# A nanobody against a DUF3109 domain-containing protein

The target is a DUF3109 domain-containing protein from the Bacteroidota/Chlorobiota group. The nanobody is modelled against a site made of helices and an adjoining loop, where hydrophobic side chains, charged residues and exposed backbone lie close together.

Target sequence: MFTIAEIEVHQSIAETKFSCDLNACKGACCTFPGGRGAPLQDDEVQEIQEAFPFIKEYLPERHRSVIDQFGLVDGESGYYATQCIDGKACVFVYYDNDIAKCSFERAYYEKKISWQKPLSCHLFPIRIGRTENNGKEIHFEYFSECAPALDKGKNENIALNHFVSTPLERAFGKEWTEELNKRIETVQ

Starting nanobody (VHH, 125 residues): AVQLQASGGGFVQPGGSLRLSCAASGFTFTLYSMGWFRQAPGKEREFVSAINPEGGRTYYADSVKGRFTISRDNSKNTVYLQMNSLRAEDTATYYCAAKPYFYGNIRSFKSYSYWGQGTQVTVSS

Predicted starting complex, target first:
């Protein structure tokens, strides 16, 4: 564990090789059973509202029905999450050849919206937690569904911090991310 | 100012029919699901029916399913409740309400942001 600008970084982030293999996992991070969807920052609720008209047409009929009945998000200020289908799939998932994909990200790459996806989804498999002193920490969280991604990262020698450099810069800034990369390279 | 004006209530015998209307103003009607709730004296407000912004999905309490039909006319900013085969237990003040489509449970009165003044429906011999 080391600290950069008051953010505690678990050693697992420095030690992990990782690269997503969507053909192997079929987008499992979007469909994990867990009762609630992706955690949201409060300001992301407005981003979802503004993006929804552009992604609505991508969604399966059942997902649109759940949105009509329960809304786009679950919870309240400080505890928002995306709505889910039966406590499993995020409501904003669509399927492309059996691969679960994010409808916001699709609209983002099609240049219809400027917000890519929930930050928690963008950082995955890095998770943000709270320390005992109510500070921030980050760690790698293992999921068996991502075992192919660990294999691919090892075989191709792709460090986790490089694989998720874009969402790390989004979350903590470019300078913070460059310092993280330097710290990891120095240890190796 | 937001207004929801419910009308069409009245006195009717069991087995009869009534059609309630609720005219909306002061907000973008097509961004809201519309609902009907009812409350008898001394009882809690209960869900009756709701309809999504486009009108393609409708929801009913079990007690009214098959007898009541909700509809909306987005060109007139109006939601309707056709009530058939009325029973004494349908006697209540009926309220229309508006819920933003993006948040909350369509069956929960706590999810509704705007409320009409209500219209009385009395079913009696």
């Amino acid at each position: 564990m080391f600290t950069i600008a008051e953010i505690e970084v678990h050693q697992s982030i420095a030690e992990t090789k990782f690269s997503c293999d969507l053909n192997a996992c079929k987008g499992a991070c979007c469909t994990f059973p867990g009762g609630r969807g992706a955690p949201l920052q409060d300001d992301e609720v407005q981003e979802i509202q503004e993006a929804f008209p552009f992604i609505k047409e991508y969604l399966p009929e059942r997902h649109r029905s759940v949105i009509d009945q329960f809304g786009l998000v679950d919870g309240e200020s400080g505890y928002y999450a995306t709505q889910c289908i039966d406590g499993k799939a995020c409501v904003f998932v669509y399927y492309d050849n059996d691969i679960a994909k994010c409808s916001f990200e699709r609209a983002y790459y099609e240049k219809k919206i400027s917000w890519q996806k929930p930050l928690s989804c963008h950082l995955f498999p890095i998770r943000i937690g709270r320390t005992e002193n109510n500070g921030k920490e980050i760690h790698f969280e293992y999921f068996s569904e991502c075992a192919p991604a660990l294999d691919k990262g090892k075989n191709e020698n792709i460090a986790l911090n490089h694989f998720v450099s874009t969402p790390l810069e989004r979350a903590f800034g470019k300078e913070w991310t460059e310092e993280l990369n330097k710290r990891i390279e120095t240890v190796q | 100012a937001v207004q929801l004006q419910a009308s069409g209530g009245g006195f009717v015998q069991p087995g009869g029919s009534l059609r309630l209307s609720c005219a909306a103003s002061g907000f973008t009607f097509t961004l809201y699901s519309m609902g009907w709730f009812r409350q008898a004296p001394g009882k809690e407000r209960e869900f009756v029916s709701a309809i999504n912004p486009e009108g393609g999905r409708t929801y009913y309490a079990d007690s009214v399913k098959g007898r009541f039909t909700i509809s909306r006319d987005n060109s007139k900013n109006t939601v309707y409740l056709q009530m058939n085969s009325l029973r004494a237990e349908d006697t209540a003040t009926y309220y229309c309400a508006a819920k933003p489509y993006f948040y909350g449970n369509i069956r929960s009165f706590k999810s509704y942001s705007y409320w009409g003044q209500g219209t009385q429906v009395t079913v009696s011999s």

All structures here, and every rise or fall in binding, come from computation and have not been checked by experiment. Numbering runs sequentially along each chain and follows no antibody scheme. Each round is compared with the parent, meaning the best design up to that point.

At the start, the nanobody's CDR2 faces a polar patch that includes target Lys56, Glu61 and Asp68. Its CDR3 lies along the target's stretch from Gln69 to Gly75 and reaches across to Gln49 and Phe52.

## CDR3 along the target's helices and loop

The first round makes Y101I, and predicted affinity falls sharply. Binder Tyr101 rests against target Phe52 and Leu72, whereas the isoleucine variant cannot be placed on the target with confidence. Isoleucine is hydrophobic enough for such neighbours, so the trouble may be its shape: it is shorter than tyrosine and branches right beside the backbone.

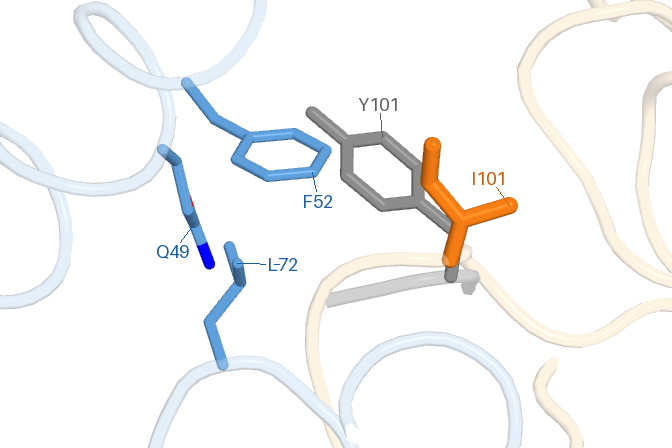
Y101I near target Gln49, Phe52 and Leu72, with the old side chain in gray, the new one in orange and the target's residues in blue. The close-ups each come from a single predicted structure, whose polar contacts are dashed; the discussion ignores those that don't recur across predictions.

With K99E, predicted binding is also greatly reduced. Binder Lys99 has no lasting contact with the target, yet reversing its charge leaves the complex without a reliable arrangement. The contacts do not explain this. The lysine may help shape CDR3, or an added negative charge may be unwelcome near a site with several acidic residues.

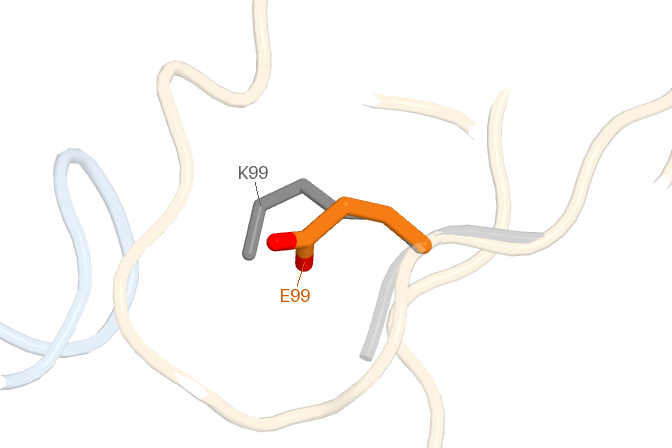
K99E laid onto the parent's pose, with no target residue close enough to be drawn.

G104Y brings a large drop in predicted affinity. Binder Gly104 only grazes target Gln69, Phe70 and Gly71, and with tyrosine there no convincing binding mode emerges. A lightly touching glycine can look like spare room, but it may instead mark a place where two chains pass too closely to admit a ring.

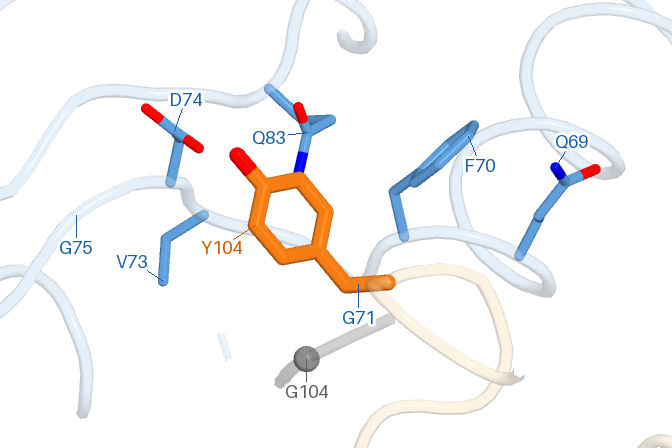
G104Y laid onto the parent's pose, with target residues including Gln69, Phe70, Gly71 and Val73.

Predicted binding is essentially unchanged by Y101L, and the starting design remains the parent. Binder Leu101 keeps the tyrosine's contact with target Phe52, packs against Ile67 in place of Leu72, and forms a main-chain hydrogen bond with Leu72. An aromatic ring is therefore dispensable at this level of predicted affinity. Leucine branches one carbon farther out than isoleucine, which may let it reach the hydrophobic surface without crowding the backbone.

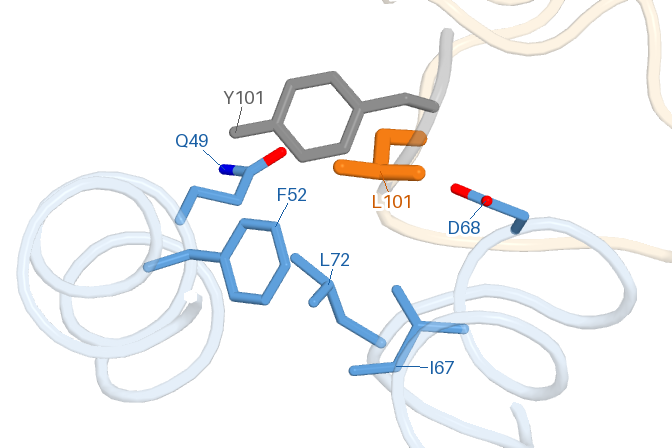
Y101L with target Gln49, Phe52, Ile67, Asp68 and Leu72.

Under G104L, predicted affinity falls steeply. The glycine's light touch on target Gln69, Phe70 and Gly71 again gives way to an uncertain placement of the nanobody. Since aromatic and aliphatic replacements fare alike, the likely issue is bulk, or a backbone conformation that glycine adopts more easily than other residues.

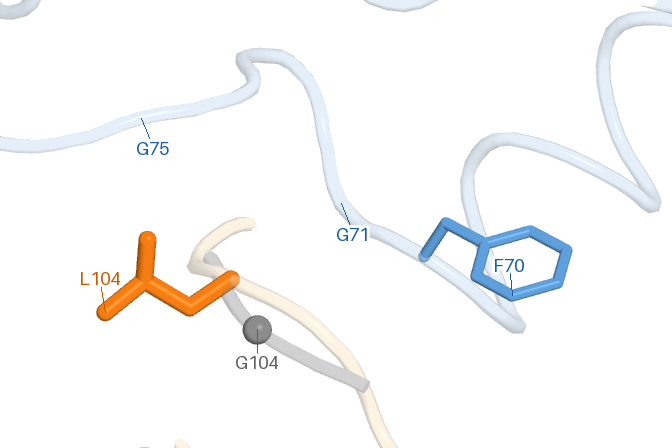
G104L beside target Phe70, Gly71 and Gly75.

Y101F improves predicted binding and is carried forward. Binder Phe101 retains the tyrosine's contacts with target Phe52 and Leu72 and adds Ile67 and Asp68. Next door, binder Phe102 gains packing against target Val45 and Val73. The only chemical difference is the missing hydroxyl, so a plausible reading is that the ring, with no polar tip to accommodate, settles more fully into the hydrophobic patch and draws its neighbour along.

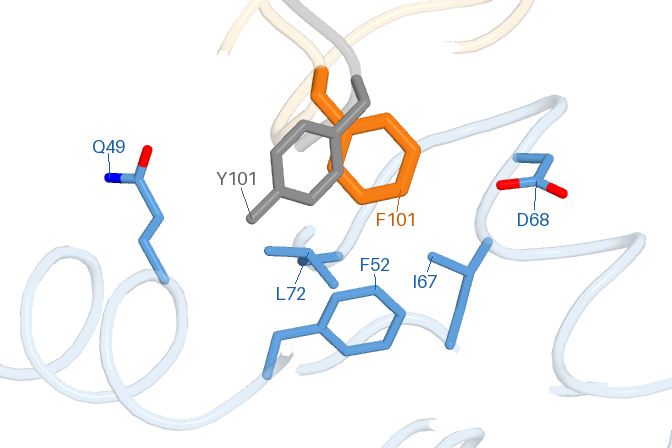
Y101F among target Gln49, Phe52, Ile67, Asp68 and Leu72.

## CDR2 at the charged patch

Predicted affinity rises with R57S, which joins Y101F in the parent. Binder Arg57 forms salt bridges with target Glu61 and Asp68 and lies against Ser65 and Asp68. Ser57 replaces all this with a hydrogen bond to Asp68, while binder Tyr59 gains both a hydrogen bond and packing with that same aspartate.

Exposed salt bridges often contribute little, because the charges must shed water and a long side chain must lose its freedom. In the starting model the arginine also sits near the like charge of target Arg64. Serine may remove those costs and make room for the tyrosine.

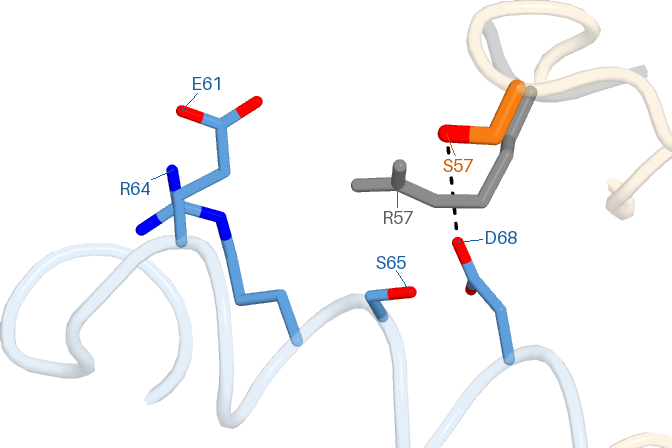
R57S facing target Glu61, Arg64, Ser65 and Asp68.

## The aromatic positions of CDR3 and CDR2

The next round, Y103L, raises predicted affinity, and the parent now carries Y101F+R57S+Y103L. Binder Tyr103 lies across target Val73, Asp74, Gly75 and Tyr80 and hydrogen-bonds to the Gly75 backbone. Leu103 keeps the contacts with Val73, Asp74 and Tyr80 and lets go of Gly75. With nothing added, the contacts alone do not account for the gain. Perhaps leucine fits this surface more comfortably, and the hydrogen bond is worth little in competition with water.

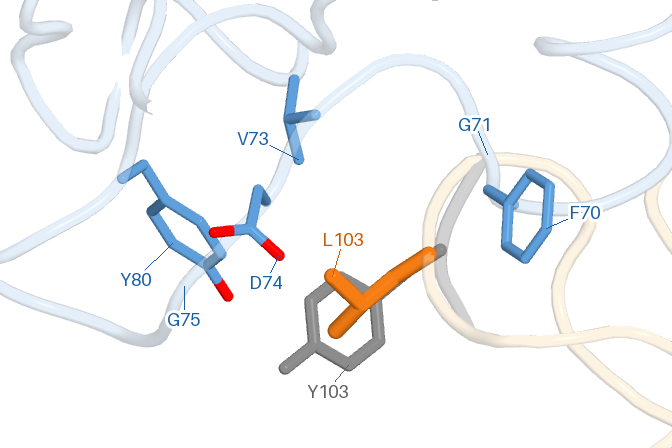
Y103L with target residues including Val73, Asp74, Gly75 and Tyr80.

F101H reduces predicted binding by a wide margin. Where binder Phe101 packs against target Phe52, Ile67, Asp68 and Leu72, His101 packs only against Phe52 and makes a hydrogen bond to Asp68. That bond apparently cannot repay the hydrophobic contact given up by a smaller, more polar ring.

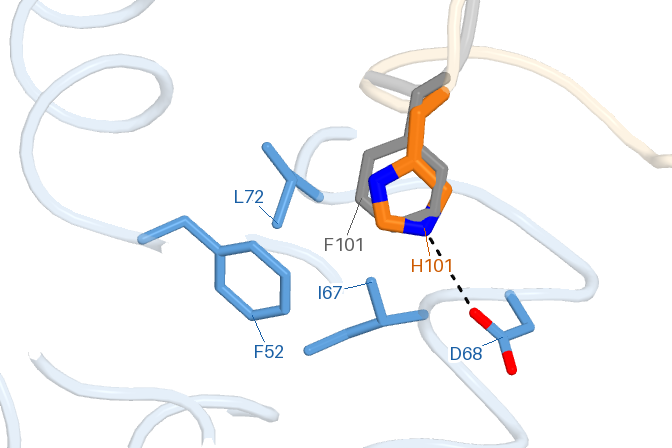
F101H with target Phe52, Ile67, Asp68 and Leu72.

One position along, F102L lowers predicted affinity, though less drastically. Like the phenylalanine, binder Leu102 contacts target Val45, Leu72 and Val73 and pairs its backbone with those of Leu72 and Val73. It no longer reaches target Gln49, however, and binder Leu103 loses its packing against target Asp74 and Tyr80. The broad ring seems both to cover more surface and to help seat the next residue.

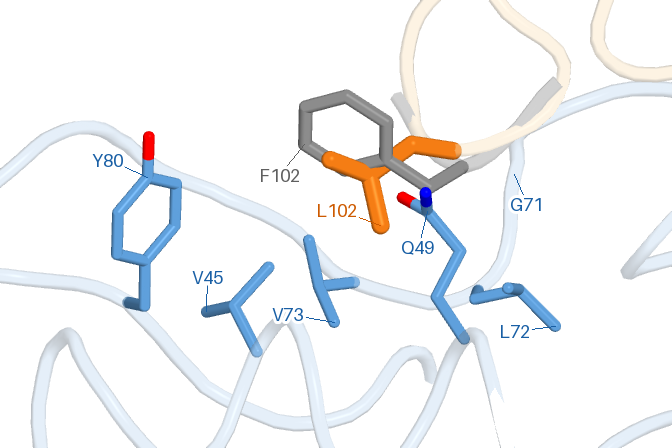
F102L with target residues including Val45, Gln49, Leu72 and Val73.

In CDR2, Y59F leaves predicted binding about where it was and is not retained. Binder Phe59 still lies against target Asp68 and Gln69 but lacks the tyrosine's hydrogen bond to Asp68, while binder Ser57 picks up packing against the aspartate. Either the hydroxyl contributes little or the serine's closer contact makes up for it.

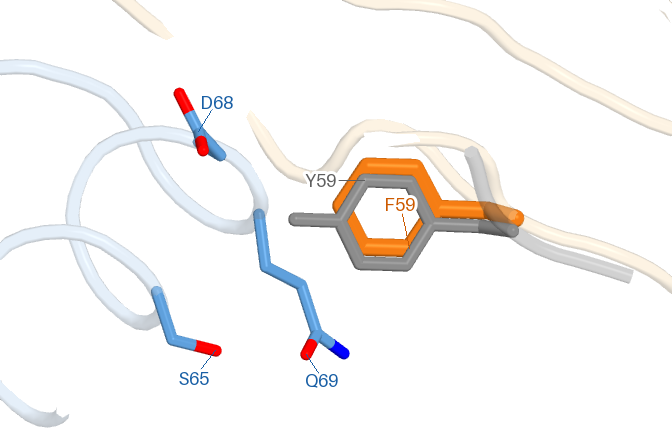
Y59F beside target Ser65, Asp68 and Gln69.

Back in CDR3, a large fall in predicted affinity follows F101V. Binder Val101 holds on to target Leu72 but loses the phenylalanine's contacts with Phe52, Ile67 and Asp68, and binder Phe102 comes away from target Val73. Valine is probably too short to span the patch. It also shares isoleucine's branch next to the backbone, which supports the idea that this shape is a poor match here.

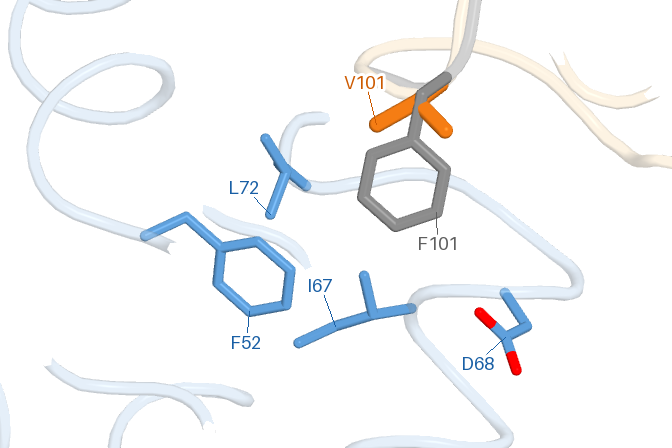
F101V with target Phe52, Ile67, Asp68 and Leu72.

Predicted binding is severely reduced by F101P as well. In place of a ring seated among target Phe52, Ile67, Asp68 and Leu72, there is no dependable model of the complex. Proline has little reach, lacks a backbone amide hydrogen and restricts the chain's geometry, so it may disturb the neighbouring backbone pairing as well as vacate the patch.

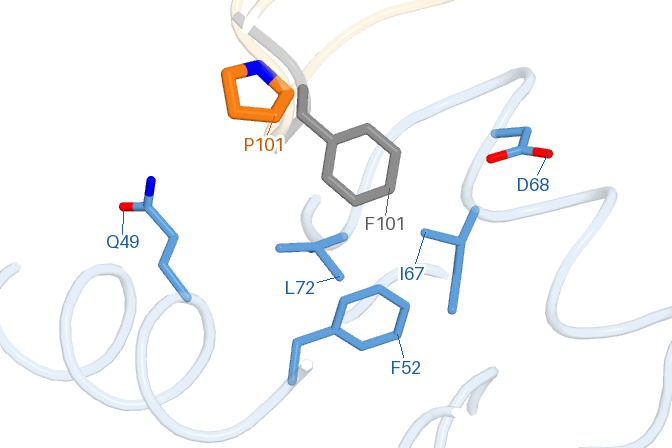
F101P near target Gln49, Phe52, Ile67, Asp68 and Leu72.

F102Y makes no appreciable difference to predicted affinity, so the parent keeps Phe102. Binder Tyr102 reproduces the packing against target Val45, Gln49, Leu72 and Val73, along with the main-chain hydrogen bonds to the latter two. The ring appears to be what matters. A hydroxyl is tolerated here better than at binder position 101, possibly because it can remain in water.

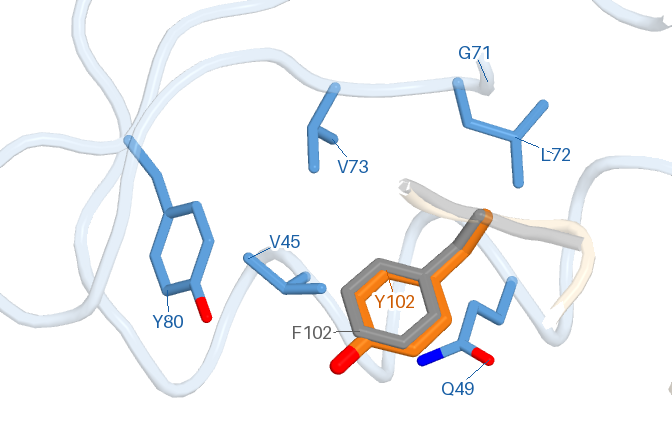
F102Y with target residues including Val45, Gln49, Leu72 and Val73.

With Y59D, predicted binding again holds roughly level, and the parent stays as it is. Binder Asp59 has no persistent contact with the target, so the tyrosine's hydrogen bond to Asp68 and its packing against Asp68 and Gln69 all disappear. Binder Ser57 once more gains packing against target Asp68, which may compensate. Taken with Y59F, this suggests that position 59 contributes little overall, however well engaged the tyrosine looks.

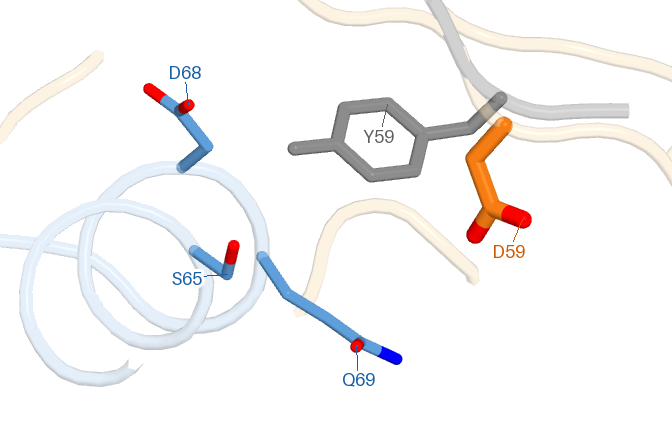
Y59D beside target Ser65, Asp68 and Gln69.

## CDR3 beside target Val73 and Asp74

L103D sends predicted affinity far below the parent's. Binder Leu103 packs against target Val73, Asp74 and Tyr80, whereas Asp103 merely brushes the stretch from Phe70 to Val73. Binder Phe102 also loses its packing against target Val73. A carboxylate is costly to bury against nonpolar side chains and may be repelled by target Asp74, problems that neither leucine nor tyrosine would face.

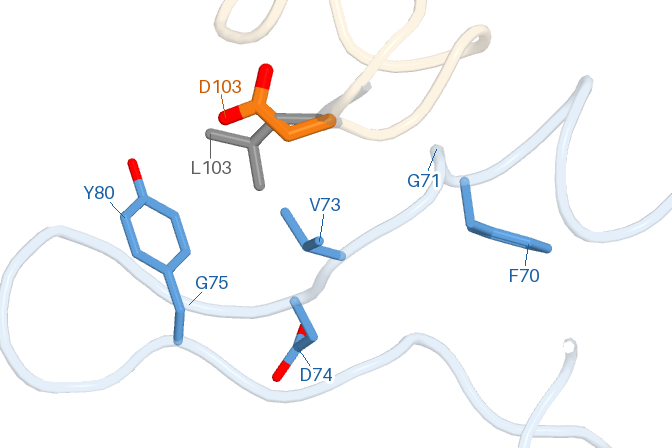
L103D with target Phe70, Gly71, Val73, Asp74, Gly75 and Tyr80.

## CDR2 beside target Asp68

N52R greatly reduces predicted binding. Binder Asn52 sits against target Asp68 and hydrogen-bonds to it, while the arginine variant finds no well-defined position on the target. A positive charge opposite an aspartate looks attractive, but the short asparagine already bridges the gap. Arginine is probably too long for the space and may push CDR2 away.

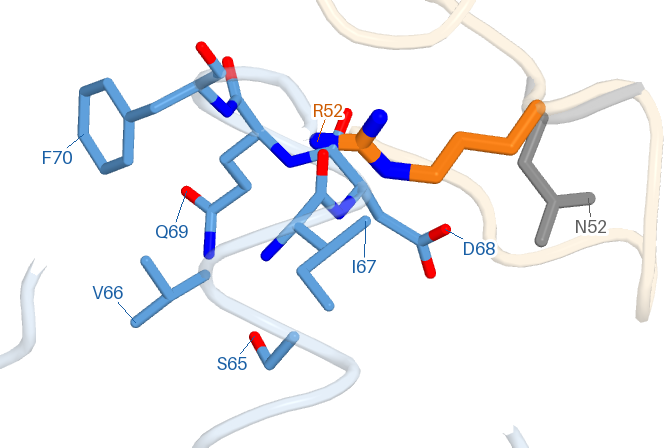
N52R laid onto the parent's pose, with target residues Ser65 through Phe70.

## The whole interface

The best design of the series is R57S+Y101F+Y103L. Its predicted affinity is far above that of the starting nanobody, and its interface is modelled with confidence.

Final sequence: AVQLQASGGGFVQPGGSLRLSCAASGFTFTLYSMGWFRQAPGKEREFVSAINPEGGSTYYADSVKGRFTISRDNSKNTVYLQMNSLRAEDTATYYCAAKPFFLGNIRSFKSYSYWGQGTQVTVSS

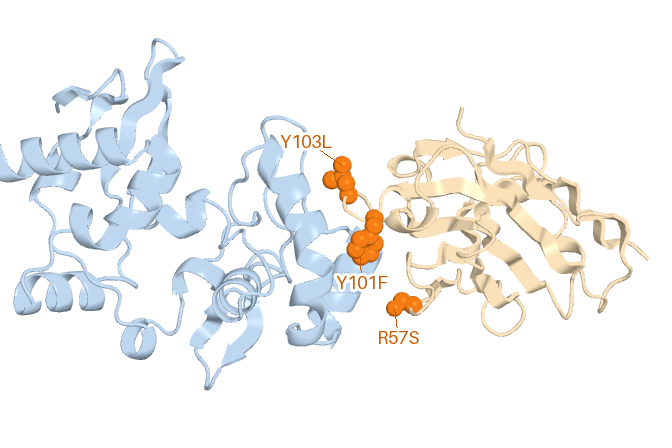
The final complex, with the target in pale blue, the nanobody in pale orange and the side chains changed by R57S+Y101F+Y103L as orange spheres.

The predictions favor a CDR3 that lays hydrophobic side chains on the target while pairing with its backbone. At binder position 101, phenylalanine does best against target Phe52, Ile67, Asp68 and Leu72. Tyrosine and leucine come next, and histidine, valine, isoleucine and proline are ones to avoid. Position 102 prefers an aromatic ring, either phenylalanine or tyrosine, over target Val45 and Gln49. Position 103 prefers leucine to tyrosine beside target Val73 and Tyr80, and fares very poorly with aspartate.

In the final model, main-chain hydrogen bonds join binder Phe102 to target Leu72 and Val73, binder Gly104 to target Phe70, and binder Ile106 to target Gln69. The predictions favor keeping bulky side chains out of position 104 in this close approach. They also favor lysine over glutamate at binder position 99, although it makes no steady contact.

In CDR2, the predictions favor compact, neutral hydrogen-bonding residues around target Asp68, namely Asn52 and Ser57, over arginine at either position. Binder Glu54 keeps a salt bridge to target Lys56, though no round tests its worth. Binder position 59 is the most forgiving of those tried, with similar predicted binding for tyrosine, phenylalanine and aspartate.